The binder covers a largely hydrophobic surface of a universal stress protein from Dactylosporangium, formed by the target's C-terminal strand and the helices beside it. All structures here are computed, and every outcome is a prediction rather than a measured affinity.

Target sequence: MPVAVVRGRPDPSIGPVVAGVDGSASGDTALGVAFEAARARGRVLVAVRAYPEEGGDETVERAALEESLATWRTKYPDVPVAPQVAAGRPAAVLVDASRTATLLVVGSRGHGGFAGLLLGSVGQQLMHHADCPVIIAH

Starting sequence of the 74-residue minibinder: RPRFRFPLPGNSRASLRAADLFVDFVEERRRGPGDLSRAEVERLAQRFFSERGFVVEVKFADNGNALLDVRPKP

Co-folded model of the target and the binder:
Amino acid sequence: MPVAVVRGRPDPSIGPVVAGVDGSASGDTALGVAFEAARARGRVLVAVRAYPEEGGDETVERAALEESLATWRTKYPDVPVAPQVAAGRPAAVLVDASRTATLLVVGSRGHGGFAGLLLGSVGQQLMHHADCPVIIAH
Amino acid sequence: RPRFRFPLPGNSRASLRAADLFVDFVEERRRGPGDLSRAEVERLAQRFFSERGFVVEVKFADNGNALLDVRPKP
């Protein structure tokens, strides 16, 4: 049974907004939502891109992350952004990040293609295991 | 620590912004005594989104996390 405990202080939701960035169209939509959410909350945006532990190239993945951020930084110049690349499975990386985040925003991996309710493997894992609110963009 | 996790916004940026506003709305209310039940989250979601021109479908995972599919009204 969930119980909300109201303690006068401190604010229980003080972490960053976290965005999962995978270079897809839905991931780019999620990134825009995350920028707006971070600006509205006065929080840092942590932009996370996961890449395979085996066969991945951190330099390539960091460049791809910076490319995804470029236009959004121009539109939201007053949002502090912390780009991060992380070796690991995307779901595990994002579940871990959710433990300190005030909000997590990710794109739908759209692979199933029916009824808008179909989540990719990342969305399913976040639904069951994330420790903060999650917005899933299409 | 908040337990409302999975708003699933609809197909537009307006739907996604509405979902974000709902997350803040729920988190503000959860700071009071007692936690919101699944039924209360469902009622709040239906009212919040309908008032703003959206349709929402809510599903809950076994752990109590909510998945929200938000779409503009036809």

Initially, the binder's first helix lies against the target's Val33, Pro133, Ile135 and Ala137 and forms salt bridges with Arg41, while its second and third strands meet the target's Met127 and His128. Each trial alters the binder and is compared with the baseline, the best design so far.

Trial 1 combines Asp35→Asn and Asn63→Leu, both in loops. Asp35 has no steady target contact, while Asn63 hydrogen-bonds to the backbone of the target's His128. Predicted affinity falls, and the variant cannot be placed reliably. Leucine's side chain cannot hydrogen-bond, a plausible but unisolated cause.

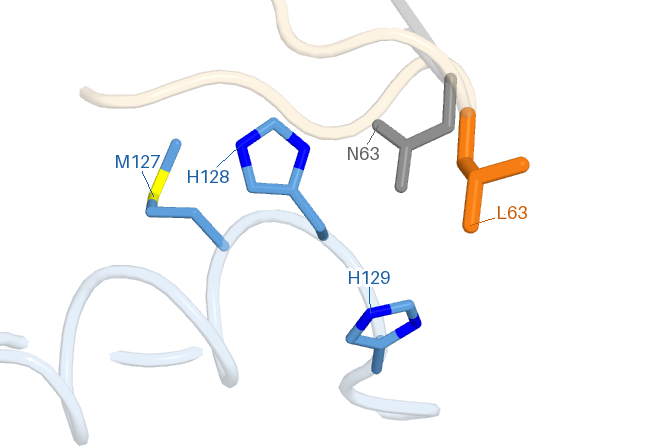
Asn63→Leu near the target's Met127, His128 and His129, with the old side chain gray, the new one orange and target residues blue. In every panel, a dashed line is a polar contact in that particular model; a bond that most other predictions lack is treated as absent in the text.

Trial 2 makes Phe4→Met in a loop and Pro7→Gln in the first strand, where neither original residue steadily touches the target. The computed verdict is reduced binding. The pose is uncertain, and the contacts offer no explanation.

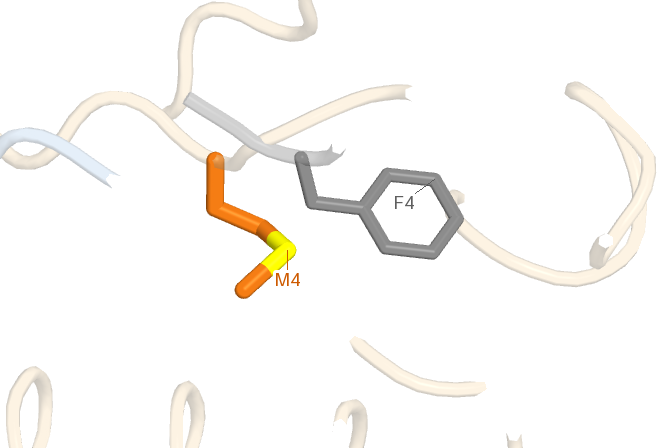
Phe4→Met, overlaid on the earlier pose, with no target residue close enough to draw.

Trial 3 makes Arg13→Leu in the first helix, where arginine packs against the target's Gly32. The variant is predicted to be less able to bind. No dependable pose emerges, but this exposed-looking site may suit a long, polar side chain better.

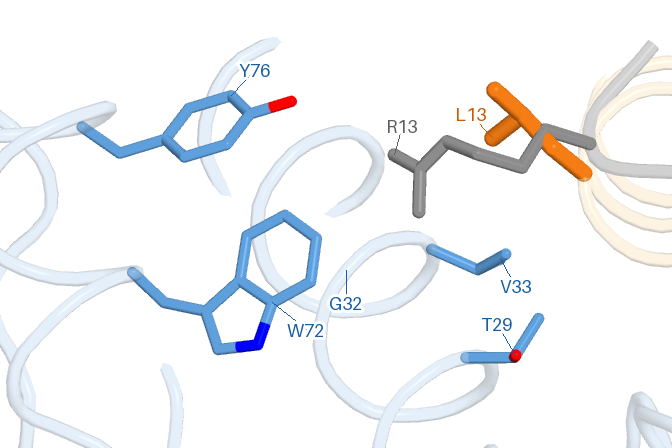
Arg13→Leu, overlaid on the earlier pose, near the target's Thr29, Gly32 and Val33.

Trial 4 pairs Arg13→Thr with Asn63→Met, replacing the residues that meet the target's Gly32 and His128. The pair is predicted to make a poorer binder, with no settled pose. Lost reach at 13 or a lost amide at 63 could be responsible.

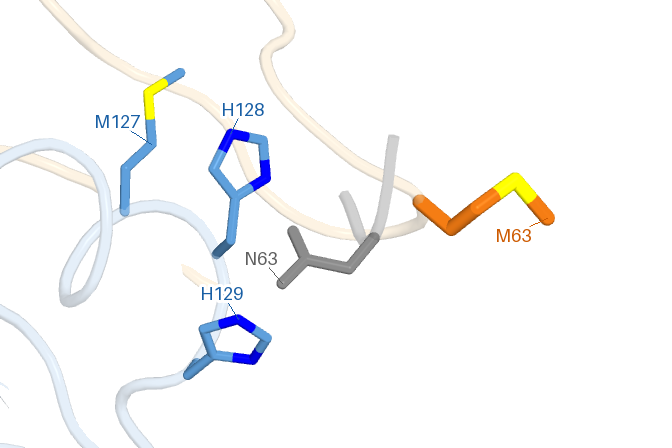
Asn63→Met, overlaid on the earlier pose, near the target's Met127, His128 and His129.

Trial 5 makes Ala19→Lys in the first helix, where alanine grazes the target's Ile135. The substitution shifts modelled binding unfavorably. Its placement is doubtful, though a long, charged side chain may fit badly beside this hydrophobic strand.

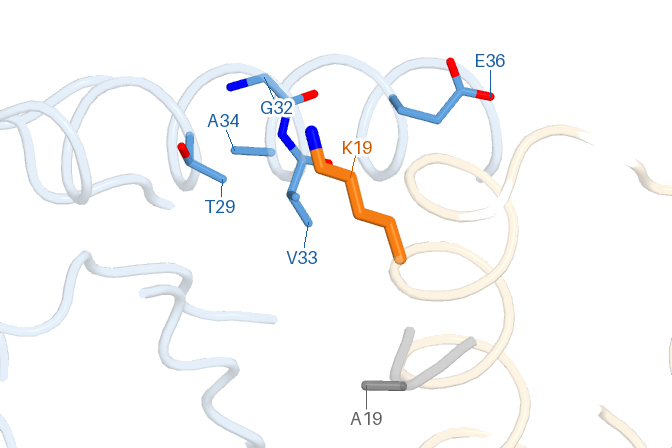
Ala19→Lys, overlaid on the earlier pose, near the target's Gly32, Val33 and Glu36.

Trial 6 combines Pro7→Leu with the loop substitution Gly34→Ser, at positions lacking steady target contacts. The predicted interaction loses strength. With no trustworthy pose, the cause remains open.

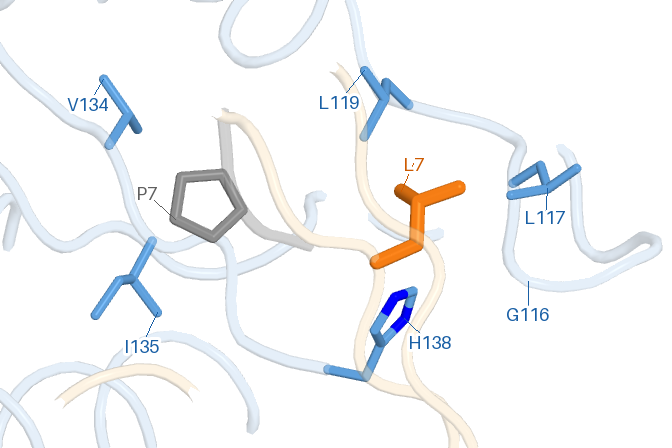
Pro7→Leu, overlaid on the earlier pose, near the target's Leu119, Val134 and Ile135.

Trial 7 makes Lys59→Arg in the second strand, where lysine brushes the target's Leu117 and Met127. Computed affinity falls, and the pose is unresolved. The charge is conserved, and such faint contacts do not explain the loss.

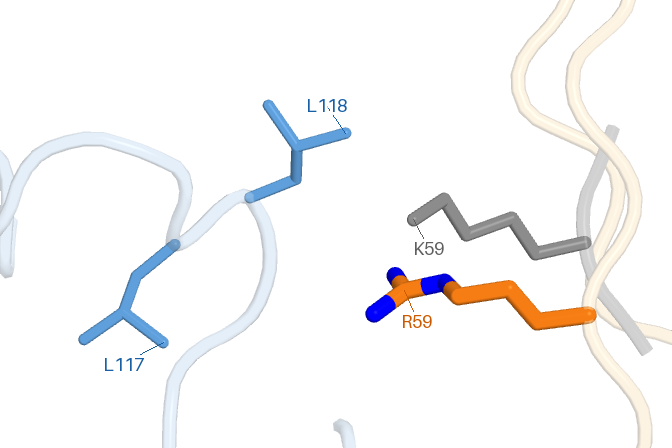
Lys59→Arg near the target's Leu117 and Leu118.

Trial 8 makes Phe60→Glu at the next position, which only skims the target's Met127. The prediction is reduced binding, without a reliable pose. Exchanging an aromatic ring for a charge may disturb the binder's own packing.

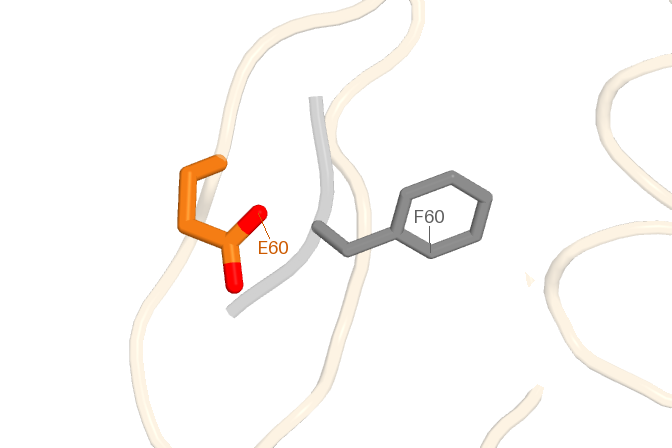
Phe60→Glu, overlaid on the earlier pose, with no target residue within drawing range.

Trial 9 combines Pro7→Ile and Pro9→Val in the first strand. Pro7 has no steady contact, and Pro9 lightly touches the target's His138. The variant is predicted to be far better able to bind, and both substitutions enter the baseline. The pose shifts, with Ile7 packing against the target's Met127, Val134 and Ile136, and Val9 against Ile136. The binder's Phe6 gains backbone hydrogen bonding with Val134, and its Leu8 with Val134 and Ile136, although its Leu67 leaves the target's Leu119.

Proline interrupts regular strand pairing, whereas β-branched hydrophobic residues favor extended strands, so the pair probably lets the binder extend the target's sheet. Neither substitution can be credited alone. Nor does removing Pro7 guarantee a gain, as the earlier glutamine and leucine variants show, both of which retain Pro9.

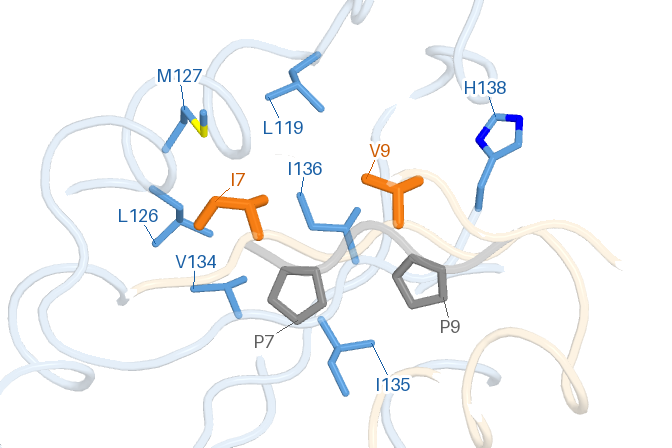
Pro7→Ile and Pro9→Val near the target's Met127, Val134, Ile136 and His138.

Trial 10 makes Ala66→Glu and Arg71→Met in the third strand. Ala66 grazes the target's Met127, and Arg71 has no steady contact. Against the new baseline, a much poorer binder is predicted. The pose moves and neither new residue engages the target steadily, so any effect is probably indirect.

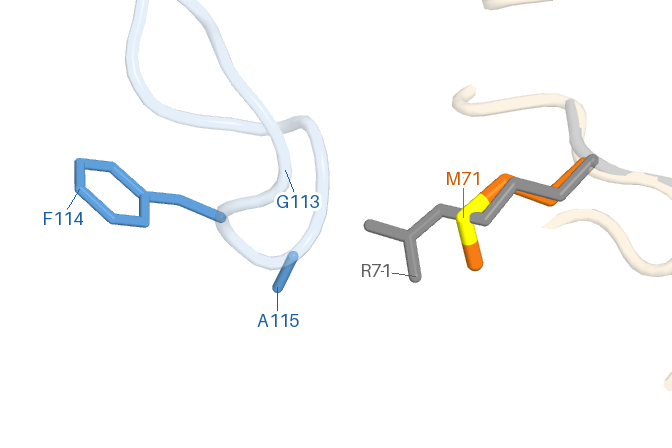
Arg71→Met near the target's Gly113, Phe114 and Ala115.

Trial 11 combines Leu8→Thr and Asn63→Asp. Leu8 pairs with the target's strand and packs against Ile135, while Asn63 now hydrogen-bonds to the target's Met127 backbone. Modelled binding shifts very unfavorably, and no credible pose is found. Threonine offers less hydrophobic surface and aspartate lacks the amide donor, so either may contribute.

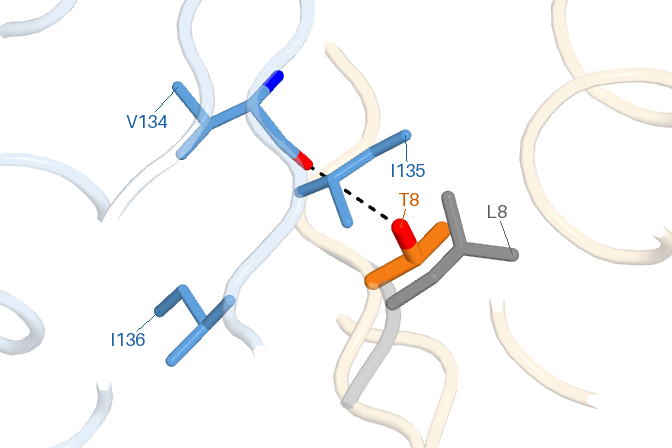
Leu8→Thr near the target's Val134, Ile135 and Ile136.

Trial 12 makes Asn65→Asp in the third strand, where asparagine packs against the target's Met127 and hydrogen-bonds to its backbone. The predicted interaction weakens greatly. Asp65 hardly reaches Met127, and the binder's Lys59 leaves the target's Leu117. New bonds from the binder's Arg3 and Arg5 to the target's Asp131 and Met127 backbones do not compensate. Aspartate matches asparagine in size, which suggests that this site needs a hydrogen-bond donor and tolerates negative charge poorly.

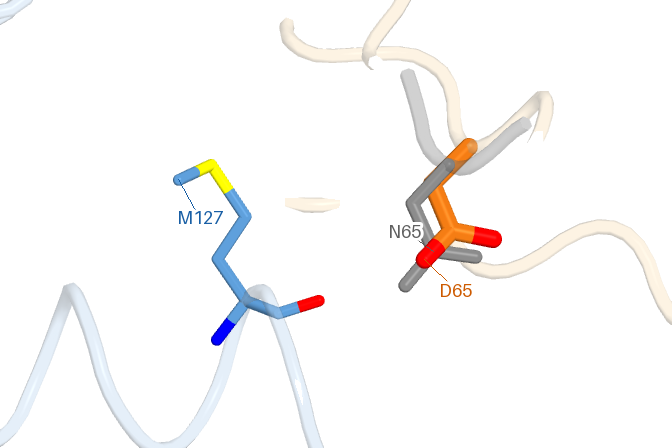
Asn65→Asp beside the target's Met127.

Trial 13 pairs Asn65→Gln, at that same Met127 contact, with Asp69→Asn, where aspartate rests against the target's Phe114. Predicted affinity stays about level, and the baseline is retained. Gln65 keeps the backbone hydrogen bond, consistent with the need for a donor, and Asn69 packs against the target's Leu117. The binder's Arg3 and Arg17 gain contacts while its Leu67 loses the target's Met127, changes that may offset one another.

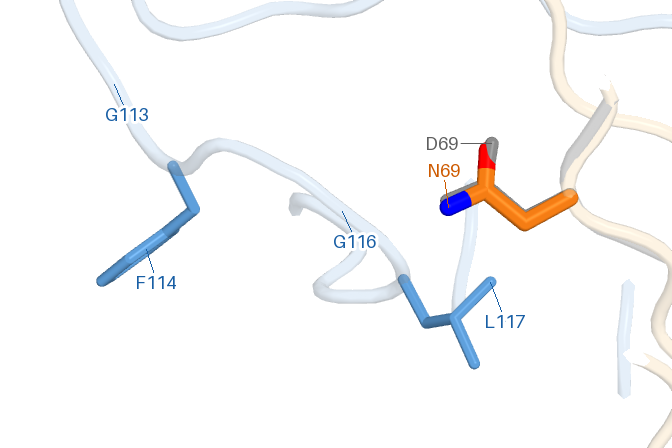
Asp69→Asn near the target's Phe114 and Leu117.

Trial 14 combines Leu8→Trp and Asp69→Tyr, replacing residues that lie against the target's Ile135 and Phe114, respectively. The computed verdict is sharply reduced binding. The pose is uncertain, but either large ring could crowd the interface.

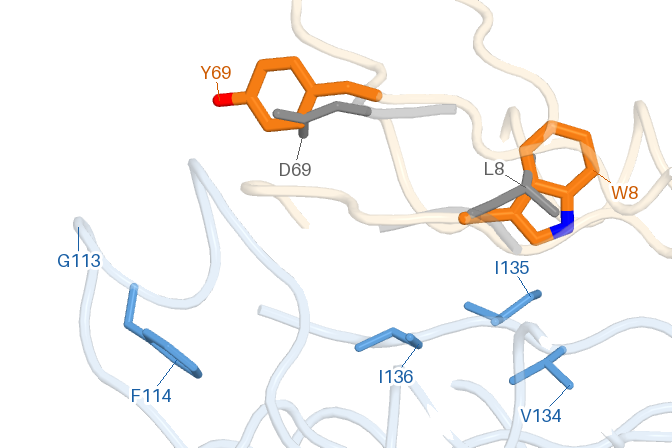
Leu8→Trp and Asp69→Tyr near the target's Phe114, Val134, Ile135 and Ile136.

Trial 15 makes Phe4→Leu and Ile7→Asn. Phe4 now brushes the target's Pro133, and Ile7 packs against Met127, Val134 and Ile136. The variant is expected to be much less able to bind. In a shifted pose, Leu4 has no steady contact and the binder's Lys59 leaves the target's Leu117. Asn7 still touches Met127 and Val134 and bonds to the Met127 backbone, but loses Ile136. A polar amide probably suits this hydrophobic patch poorly, though Leu4 may share the responsibility.

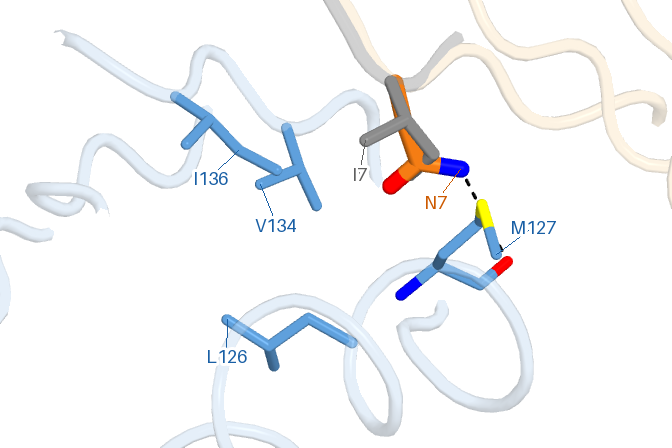
Ile7→Asn near the target's Leu126, Met127, Val134 and Ile136.

Trial 16 makes Gly10→Ala at the end of the first strand, where glycine forms backbone hydrogen bonds with the target's Ile136 and His138. The result is predicted to be a better binder and becomes the baseline. Ala10 keeps those bonds as the pose adjusts. The binder's Asn11 and Glu27 gain packing against the target's His138 and Pro133, respectively, while its Lys59 leaves Leu117. Alanine is less flexible than glycine and may steady the paired strand.

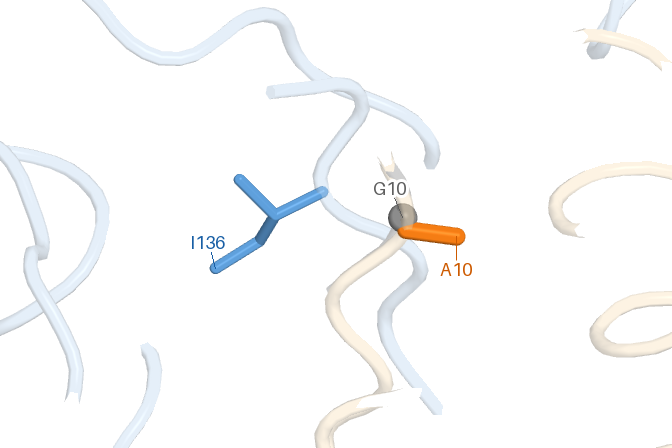
Gly10→Ala beside the target's Ile136.

Trial 17 combines Arg1→Glu and Leu8→Val. Arg1 has no steady contact, and Leu8 pairs through its backbone with the target's Val134 and Ile136. Modelled binding shifts strongly for the worse. Val8 keeps the pairing and Glu1 makes no steady contact, so the contacts do not account for the loss. Either the shorter side chain or the charge reversal could matter.

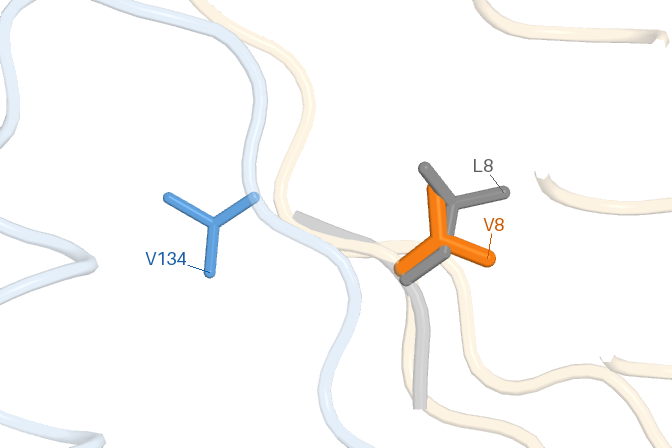
Leu8→Val beside the target's Val134.

The best design overall comes from trial 16 and carries Pro7→Ile, Pro9→Val and Gly10→Ala. It is predicted to bind far better than the starting design, with a confidently modelled interface.

Final sequence: RPRFRFILVANSRASLRAADLFVDFVEERRRGPGDLSRAEVERLAQRFFSERGFVVEVKFADNGNALLDVRPKP

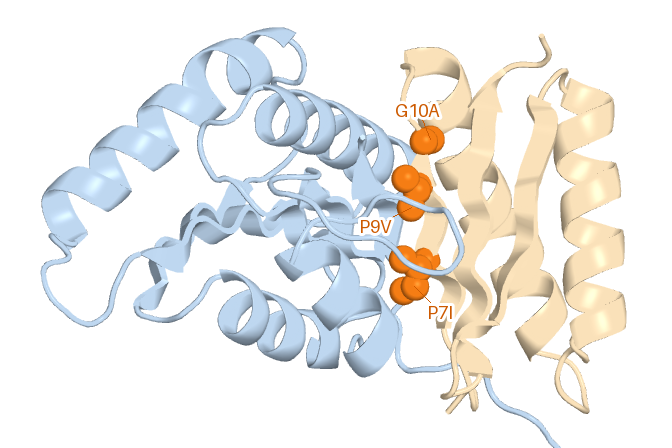
The final complex, with the target pale blue, the binder pale orange and side chains that differ from the start as orange spheres.

For this target, the predictions favor a binder strand that pairs with the target's Val134, Ile136 and His138 through the backbones of binder residues 6, 8 and 10. They favor β-branched hydrophobic side chains at 7 and 9, covering the target's Met127 and Ile136, and alanine over glycine at 10. Leucine is the safest choice at 8, although its replacements are only tested alongside other substitutions. Neutral amides at binder positions 63 and 65 suit the target's backbone at Met127 and His128.

Other contacts in the final model go untested. The binder's Leu16, Val23 and Leu67 supply hydrophobic packing, its Asp20 and Asp24 form salt bridges with the target's Arg41, and its Arg5 and Arg17 with the target's Asp131 and Glu36.

The predictions argue against keeping both prolines in the pairing strand, against aspartate at 65 and, less firmly, against a polar residue at 7. On the starting design, they also disfavor leucine at 13, lysine at 19, arginine at 59 and glutamate at 60.